# Reading a Nanobody Interface, One Mutation at a Time

## The target and its site

Our target was a nucleotidyltransferase domain-containing protein from bacteria, possibly one domain of a longer chain. Enzymes of this family transfer a nucleotide onto another molecule.

Target sequence: MPGIFFPSSSPRFADPGRTVAELKTLSSALGERNALIERICLFGSYAEGNACARSDADVLVVLSRDRRPVRERLEEFLLAFADAPVPVDVLVCTRSELDEARKEGNRFMNRAASGIDLYRRV

The binder was a nanobody, numbered here straight along its chain rather than by an antibody scheme.

Starting nanobody: QVQLQESGGGLVQAGGSLRLSCAASERISSSYTVGWFRQGPGKEREFAAAIILAGDRTYYADSVKGRFTISRDNDKNTVYLQMNSLKPDDTAVYYCAASKYGTRRYFRSGESVDYWGQGTQVTVSS

Predicted structure:
Amino acid sequence: MPGIFFPSSSPRFADPGRTVAELKTLSSALGERNALIERICLFGSYAEGNACARSDADVLVVLSRDRRPVRERLEEFLLAFADAPVPVDVLVCTRSELDEARKEGNRFMNRAASGIDLYRRV
Amino acid sequence: QVQLQESGGGLVQAGGSLRLSCAASERISSSYTVGWFRQGPGKEREFAAAIILAGDRTYYADSVKGRFTISRDNDKNTVYLQMNSLKPDDTAVYYCAASKYGTRRYFRSGESVDYWGQGTQVTVSS
Repeated sequence: MPGIFFPSSSPRFADPGRTVAELKTLSSALGERNALIERICLFGSYAEGNACARSDADVLVVLSRDRRPVRERLEEFLLAFADAPVPVDVLVCTRSELDEARKEGNRFMNRAASGIDLYRRV
Repeated sequence: QVQLQESGGGLVQAGGSLRLSCAASERISSSYTVGWFRQGPGKEREFAAAIILAGDRTYYADSVKGRFTISRDNDKNTVYLQMNSLKPDDTAVYYCAASKYGTRRYFRSGESVDYWGQGTQVTVSS
């Protein structure tokens, strides 16, 4: 039913656990559709258990490789998380970019990569 | 290692305009976010404006929205902050900042900033 307004069906996720579960479901679907995705990690307030009603979710997508311009890479994943139950801030990197950032001691990337796995390719 | 150099600060009367520049010592990838923070007398450093170089997406603190415009010049590795309708409350040291991997929220808090400039003084007189 495209084009129908659903104002009463707006997300009202007061339960952070349910939000994380929905993000896991969305992330699994993304991983199954895109073979380049190695991991999707949740970090920030939802991963730390201190999210509030105004909290955005923070997500790191780790790709095995990607030689596209960063803008194209980022646009794909912003669209992919558009259906999430809360706003999602997305960071996208390749495995090699992640390894480099961690070798450099980048505190932000270490925190992001140490979050909750929403998806991990076996 | 990226070094950031600010320029364009100075003294200006209220209602006036200034343009700050932030030059990077080397070409930085489009994955970076570059922006401006400011610290007024006796205040904590606060976020002012940012540009995500991939797609030139910009965002601003509420206190400067509509008056400040951030932009960049790819050819010169330079980011600009055009400051219009300046108020005495805009008096501060303005710092350029760059983040290789940060999100919007963590850039605004400064937590993801990898490189800071040394700052340039902006003084707005009445």

Everything I describe, structures and outcomes alike, was computed by a predictive model; none of it has been tested at the bench.

The site mixed grease and charge. One target helix offered Val70, Arg71 and Leu74. Beside it, strands carried Asp58, Asp89 and Leu91, and a second helix presented Phe108, Met109 and Arg111. In the starting model, the nanobody's CDR2 touched the first helix, while its long CDR3 covered most of the rest.

## Around Phe108 and Arg111

The first mutant was A54S + S112D. Taken as a pair, these mutations appeared to disfavor binding in the model. In the starting design, Ala54 in CDR2 packed against the target's Val70 and Arg71, and Ser112 in CDR3 lay on its Phe108. The mutant gave no reliable placement, so its new contacts can't be read. A charge beside Phe108 may have been unwelcome, but the pair can't be separated.

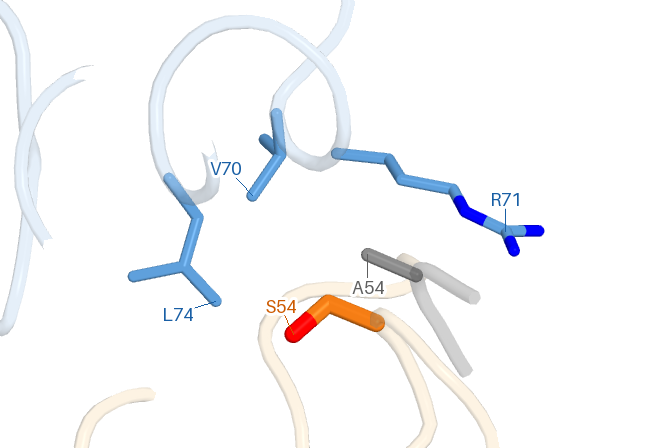
Close-up of A54S, with the target's Val70, Arg71 and Leu74. Each close-up shows one of several predicted models, with close polar atoms joined by dashes; the description keeps to bonds found in a majority of the models.

Next came E111D + S112N, again on the starting design. With both introduced, the predicted complex with the target was weaker. The binder's Glu111 had formed a salt bridge with the target's Arg111, next door to Ser112 on Phe108. Aspartate keeps the negative charge but is shorter, which may have cost reach. Once more the model couldn't settle on a pose, and the blame stayed shared.

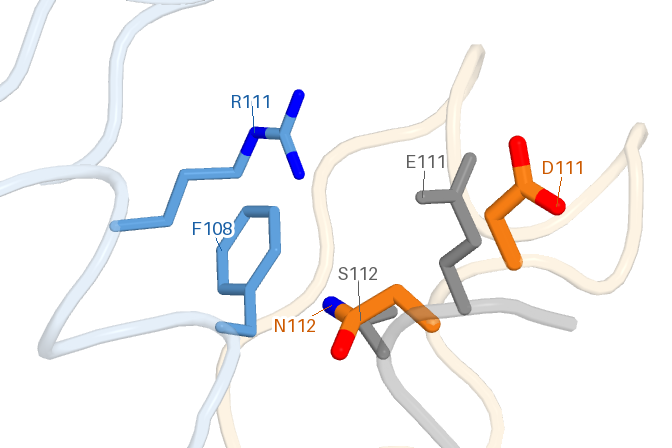
Close-up of S112N and E111D, with the target's Phe108 and Arg111.

Then Y101R, in the middle of CDR3. When you put it into the binder, predicted affinity for the target fell sharply. Tyr101 had packed on the target's Leu91, Ala101 and Met109, a mostly greasy patch. Arginine probably suited that patch poorly because of its charge, though no dependable pose showed where it went. The starting design was still the best so far.

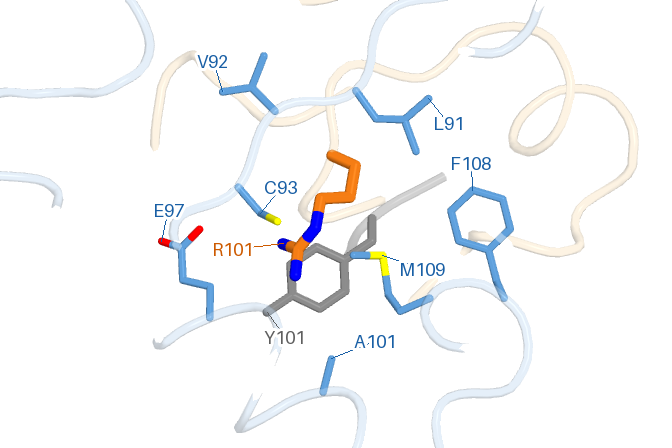
Close-up of Y101R, with target residues including Leu91, Phe108 and Met109.

## The helix at Arg71 and the strand at Asp89

The next mutant was S29D + G55Y, in CDR1 and CDR2. Taken together, the mutations appeared to favor binding in the model. Position 29 had no steady target contact before or after. At position 55, glycine had only grazed the target's Arg71; tyrosine packed on Arg71, Leu74 and Leu78, and its side chain hydrogen-bonded to the backbone of Glu75. The new aromatic surface is a plausible reason, though the two changes arrived together. This mutant became the best design so far.

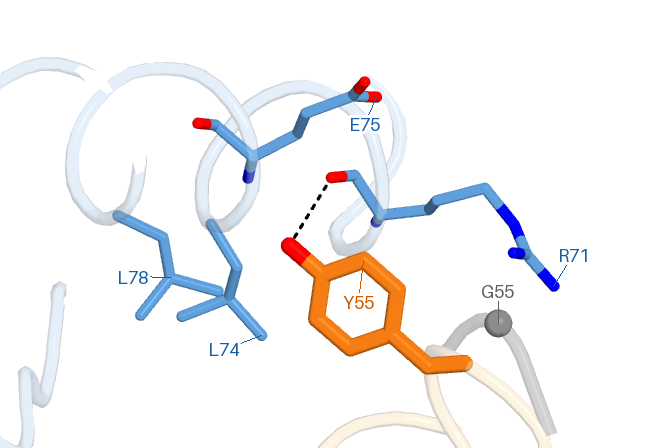
Close-up of G55Y, with the target's Arg71, Leu74, Glu75 and Leu78.

On that design we tried A54Q + Y106K. With the two in place, the predicted complex was weaker. Ala54 had packed on the target's Val70, with a backbone hydrogen bond to Arg71; Gln54 held nothing steadily. Tyr106 had packed on Phe43, Gly44 and Phe108. Lys106 gained a salt bridge with Asp58 but kept only Phe108 from that packing. The pose also shifted, and Tyr55 lost Leu74 and Leu78. Perhaps one new charge pair couldn't repay the lost packing; which mutation mattered more is unknown.

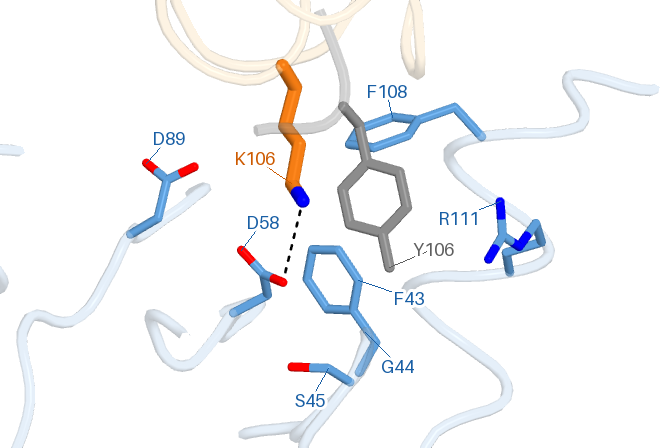
Close-up of Y106K, with target residues including Phe43, Asp58 and Phe108.

G102Y followed, also in CDR3. When you put this mutation into the binder, predicted affinity for the target fell. Gly102 had made only slight contact with the target's Phe108, and the mutant had no trustworthy pose. A large ring may simply have lacked room there.

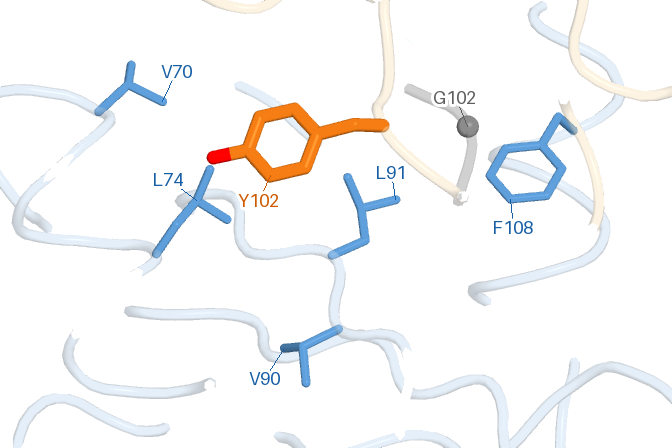
Close-up of G102Y, laid onto the earlier design's pose, with target residues including Leu74, Leu91 and Phe108.

One residue further on was R104G. Taken on its own, it appeared to disfavor binding in the model. Arg104 had packed on the target's Asp89, formed a salt bridge with it and added a backbone hydrogen bond. Gly104 kept none of these, and neighboring Thr103 lost its hydrogen bond to Asp58. Losing the positive charge opposite Asp89 is the likeliest reason. The S29D + G55Y mutant remained the best design so far.

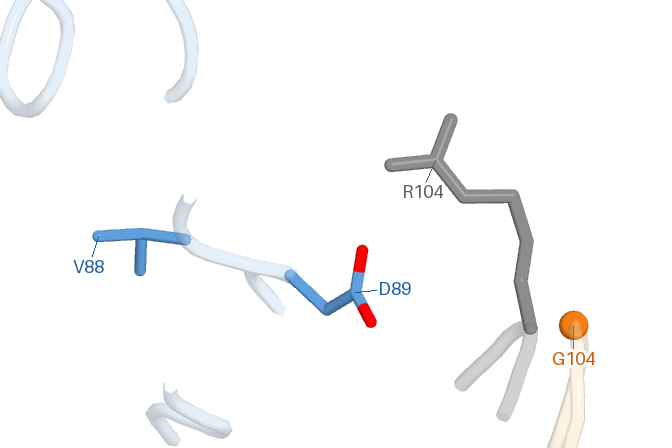
Close-up of R104G, with the target's Val88 and Asp89.

## Phe108 again, and the second loop

Now S112N was tried alone. When it was introduced, the predicted complex with the target was much weaker. Ser112 had again rested on the target's Phe108, and again the mutant gave no clear pose. So, on this design at least, the asparagine did harm without any help from position 111. Like aspartate, it is larger and more polar than serine, which may be what Phe108 tolerates badly.

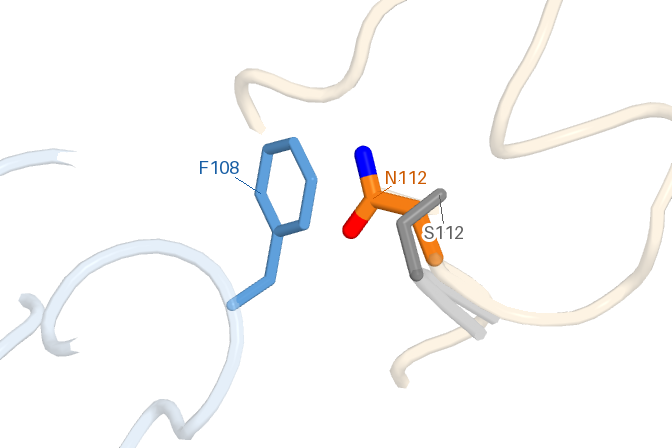
Close-up of S112N, with the target's Phe108.

Over in CDR2, the mutation was L53S. When you put it into the binder, predicted affinity for the target rose. Neither leucine nor serine held a steady target contact. Elsewhere, Tyr55 gained packing on the target's Val70 but lost Leu78, and Asp56 gained a salt bridge with Arg71 while Arg104 lost its own with Asp89. That mixed ledger doesn't settle the matter; a greasy side chain without a partner may have been a cost. This mutant became the best design so far.

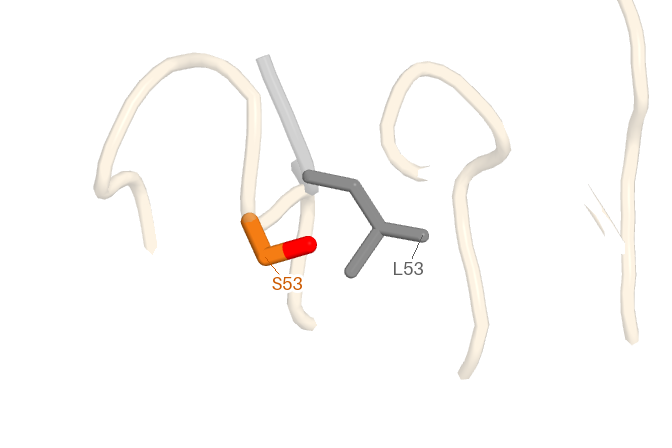
Close-up of L53S, with no target residue near enough to be drawn.

E111V came next, in CDR3. Taken on its own, this mutation appeared to disfavor binding strongly in the model. The salt bridge from Glu111 to the target's Arg111 vanished, and valine only brushed Arg111 and Phe108. The pose shifted, and the bridge between Asp56 and the target's Arg71 went too. Losing the negative charge opposite Arg111 is the simplest reading.

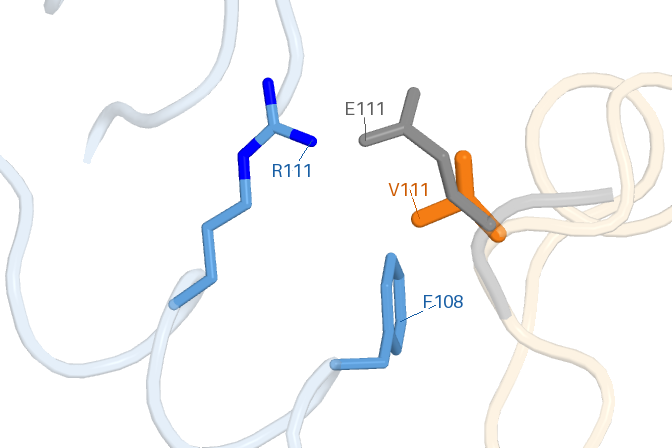
Close-up of E111V, with the target's Phe108 and Arg111.

Then Y106W, one aromatic for another. When it was introduced, the predicted complex with the target was weaker. Tryptophan kept the target's Phe43, Asp58 and Phe108, and added packing on Arg111 and a hydrogen bond to Asp58. Yet the pose shifted, and Arg104 lost its backbone hydrogen bond to Asp89. The local contacts don't explain the drop; the larger ring may have disturbed its neighbors.

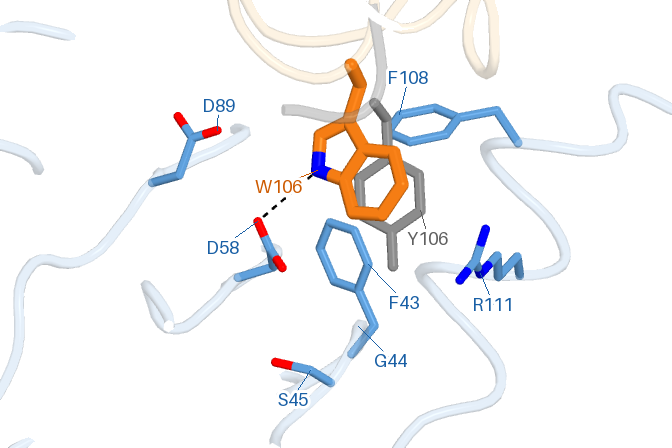
Close-up of Y106W, with target residues including Phe43, Asp58, Phe108 and Arg111.

Back in CDR2 we had D56Y. When you put this mutation into the binder, predicted affinity for the target fell heavily. Asp56 had bridged to the target's Arg71, and Tyr56 found no steady partner. Tyr101 also lost Phe108, and Thr103 lost Asp58. Removing a negative charge beside Arg71 probably hurt. The L53S mutant was still the best design so far.

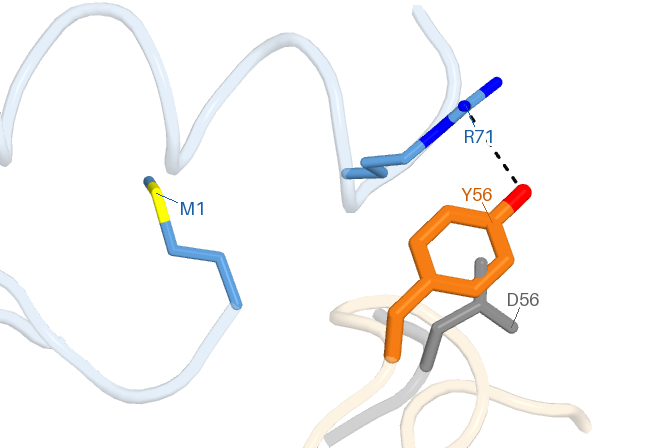
Close-up of D56Y, with the target's Met1 and Arg71.

## The first loop, and the aromatics of CDR2 and CDR3

S30N took us to CDR1. Taken on its own, it appeared to favor binding in the model. Neither serine nor asparagine held a steady target contact, and no other contact changed, so the contacts offer no explanation. This mutant became the best design so far.

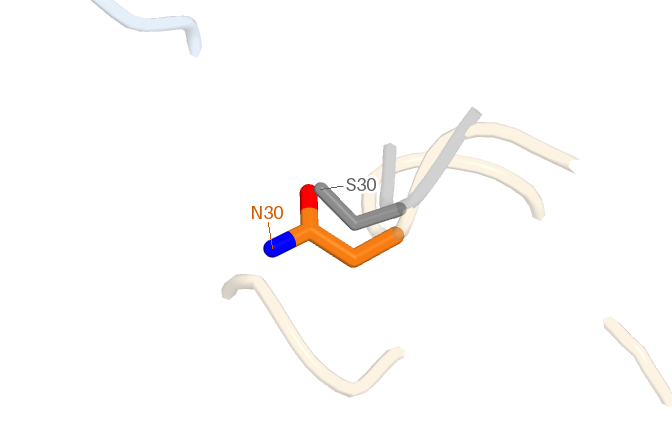
Close-up of S30N, with no target residue near enough to be drawn.

Tyr101 came up again as Y101V. When valine was introduced, the predicted complex with the target was much weaker. The tyrosine had been packing on the target's Ala101, Phe108 and Met109; the mutant had no confident placement. Valine is greasy but small, whereas arginine was long but charged. Together they suggest that this patch wanted a large, uncharged side chain.

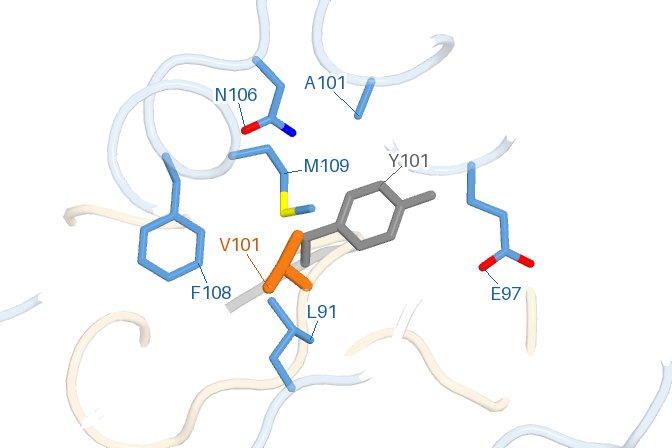
Close-up of Y101V, with target residues including Leu91, Phe108 and Met109.

At T103Y, when you put the tyrosine into the binder, predicted affinity for the target fell heavily. Thr103 had hydrogen-bonded to the target's Asp58 and packed on Asp89. Tyr103 instead packed on Leu74 and Leu91, and its side chain hydrogen-bonded to the backbone of Val90. But the pose shifted, and Asp56 lost its bridge to Arg71. The extra bulk probably forced that rearrangement.

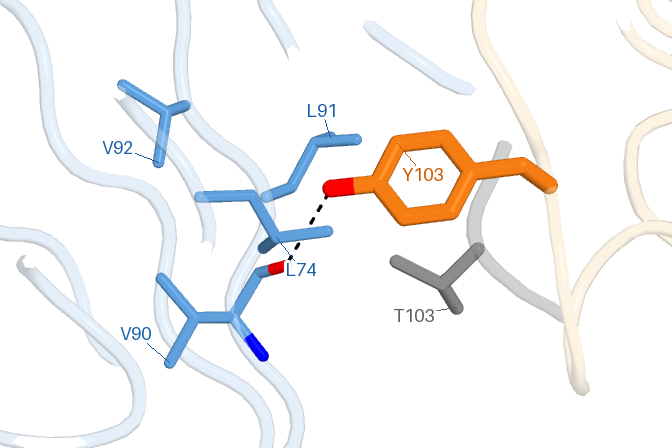
Close-up of T103Y, with the old binder laid onto the new pose and the target's Leu74, Val90, Leu91 and Val92.

Y55G returned CDR2 to its original glycine. Taken on its own, this mutation appeared to disfavor binding strongly in the model. Tyr55 had packed on the target's Val70, Arg71 and Leu74; glycine barely reached Arg71. With no side chain, it had little to offer the helix. This test isolated Tyr55 and showed that the design now leaned on it.

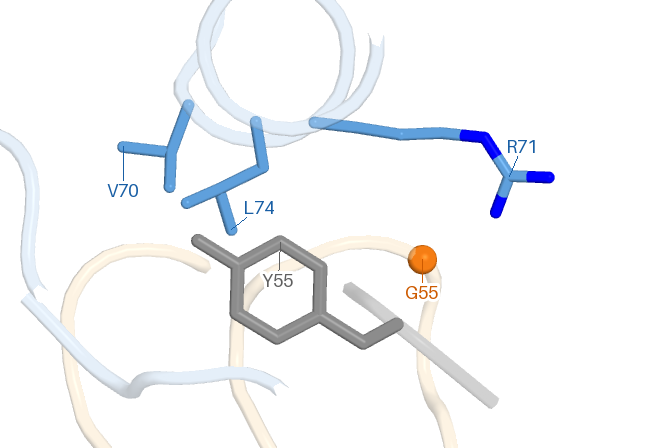
Close-up of Y55G, with the target's Val70, Arg71 and Leu74.

Y32A was in CDR1. When it was introduced, the predicted complex with the target was tighter. Tyr32 had made no steady contact, and alanine only skimmed the target's Val70 and Leu74. But the pose shifted: Asp29 now packed on Pro69 and made backbone-to-backbone hydrogen bonds with Val70 and Arg71, while Tyr55 gave up its packing on Val70, Arg71 and Leu74. Removing a bulky ring may have let CDR1 settle closer. This mutant became the best design so far.

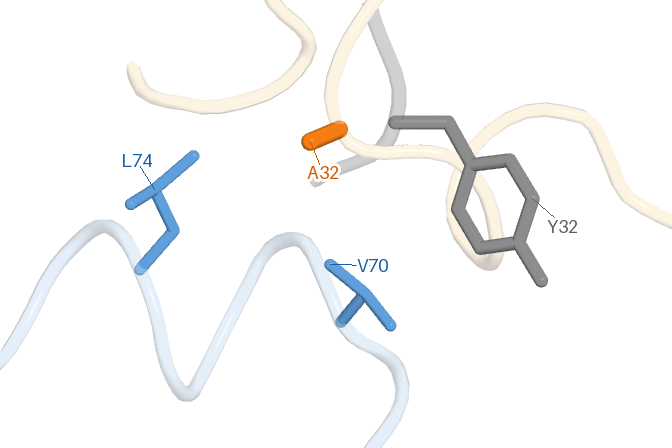
Close-up of Y32A, with the old binder laid onto the new pose and the target's Val70 and Leu74.

## What this target wants from a binder

The best design overall was that last mutant, carrying S29D, S30N, L53S, G55Y and Y32A, and predicted to bind far better than the start.

Final nanobody: QVQLQESGGGLVQAGGSLRLSCAASERIDNSATVGWFRQGPGKEREFAAAIISAYDRTYYADSVKGRFTISRDNDKNTVYLQMNSLKPDDTAVYYCAASKYGTRRYFRSGESVDYWGQGTQVTVSS

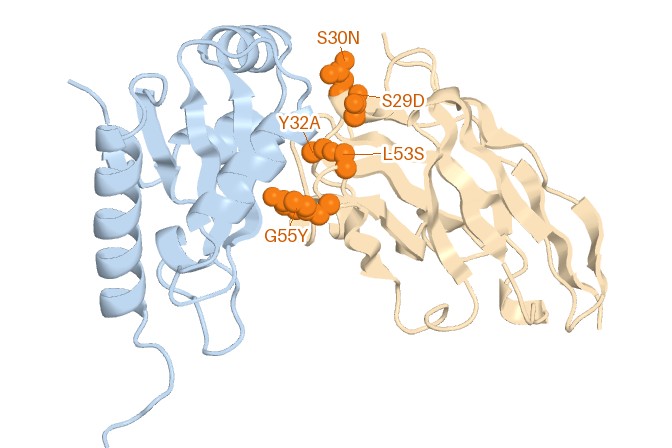
The whole final complex, with the target pale blue, the binder pale orange and the side chains that differ from the start as orange spheres.

For the target's Phe108 and Arg111, the predictions favored a small serine at binder position 112 and a glutamate at 111. Avoid larger polar groups at 112 and the loss of charge at 111; shortening 111 to aspartate was never tested alone.

For the greasy patch near Met109, they favored tyrosine at 101, not a charged or small replacement. Tyrosine also served best at 106, beside Phe43 and Phe108, although lysine there was tested only alongside A54Q. Near Asp58 and Asp89, keep the compact threonine at 103 and the positive arginine at 104, and leave glycine at 102.

Along the Arg71 helix, they favored an aromatic at 55, whose final contacts moved to Glu75 and Leu78. Aspartate at 56 mattered when tested, though its bridge to Arg71 was absent from the final model. Asp29 bridged to Arg71 there instead, but S29D was never isolated. Finally, the gains from L53S, S30N and Y32A are a reminder that residues without steady contacts can still matter, even when the contacts can't fully say why.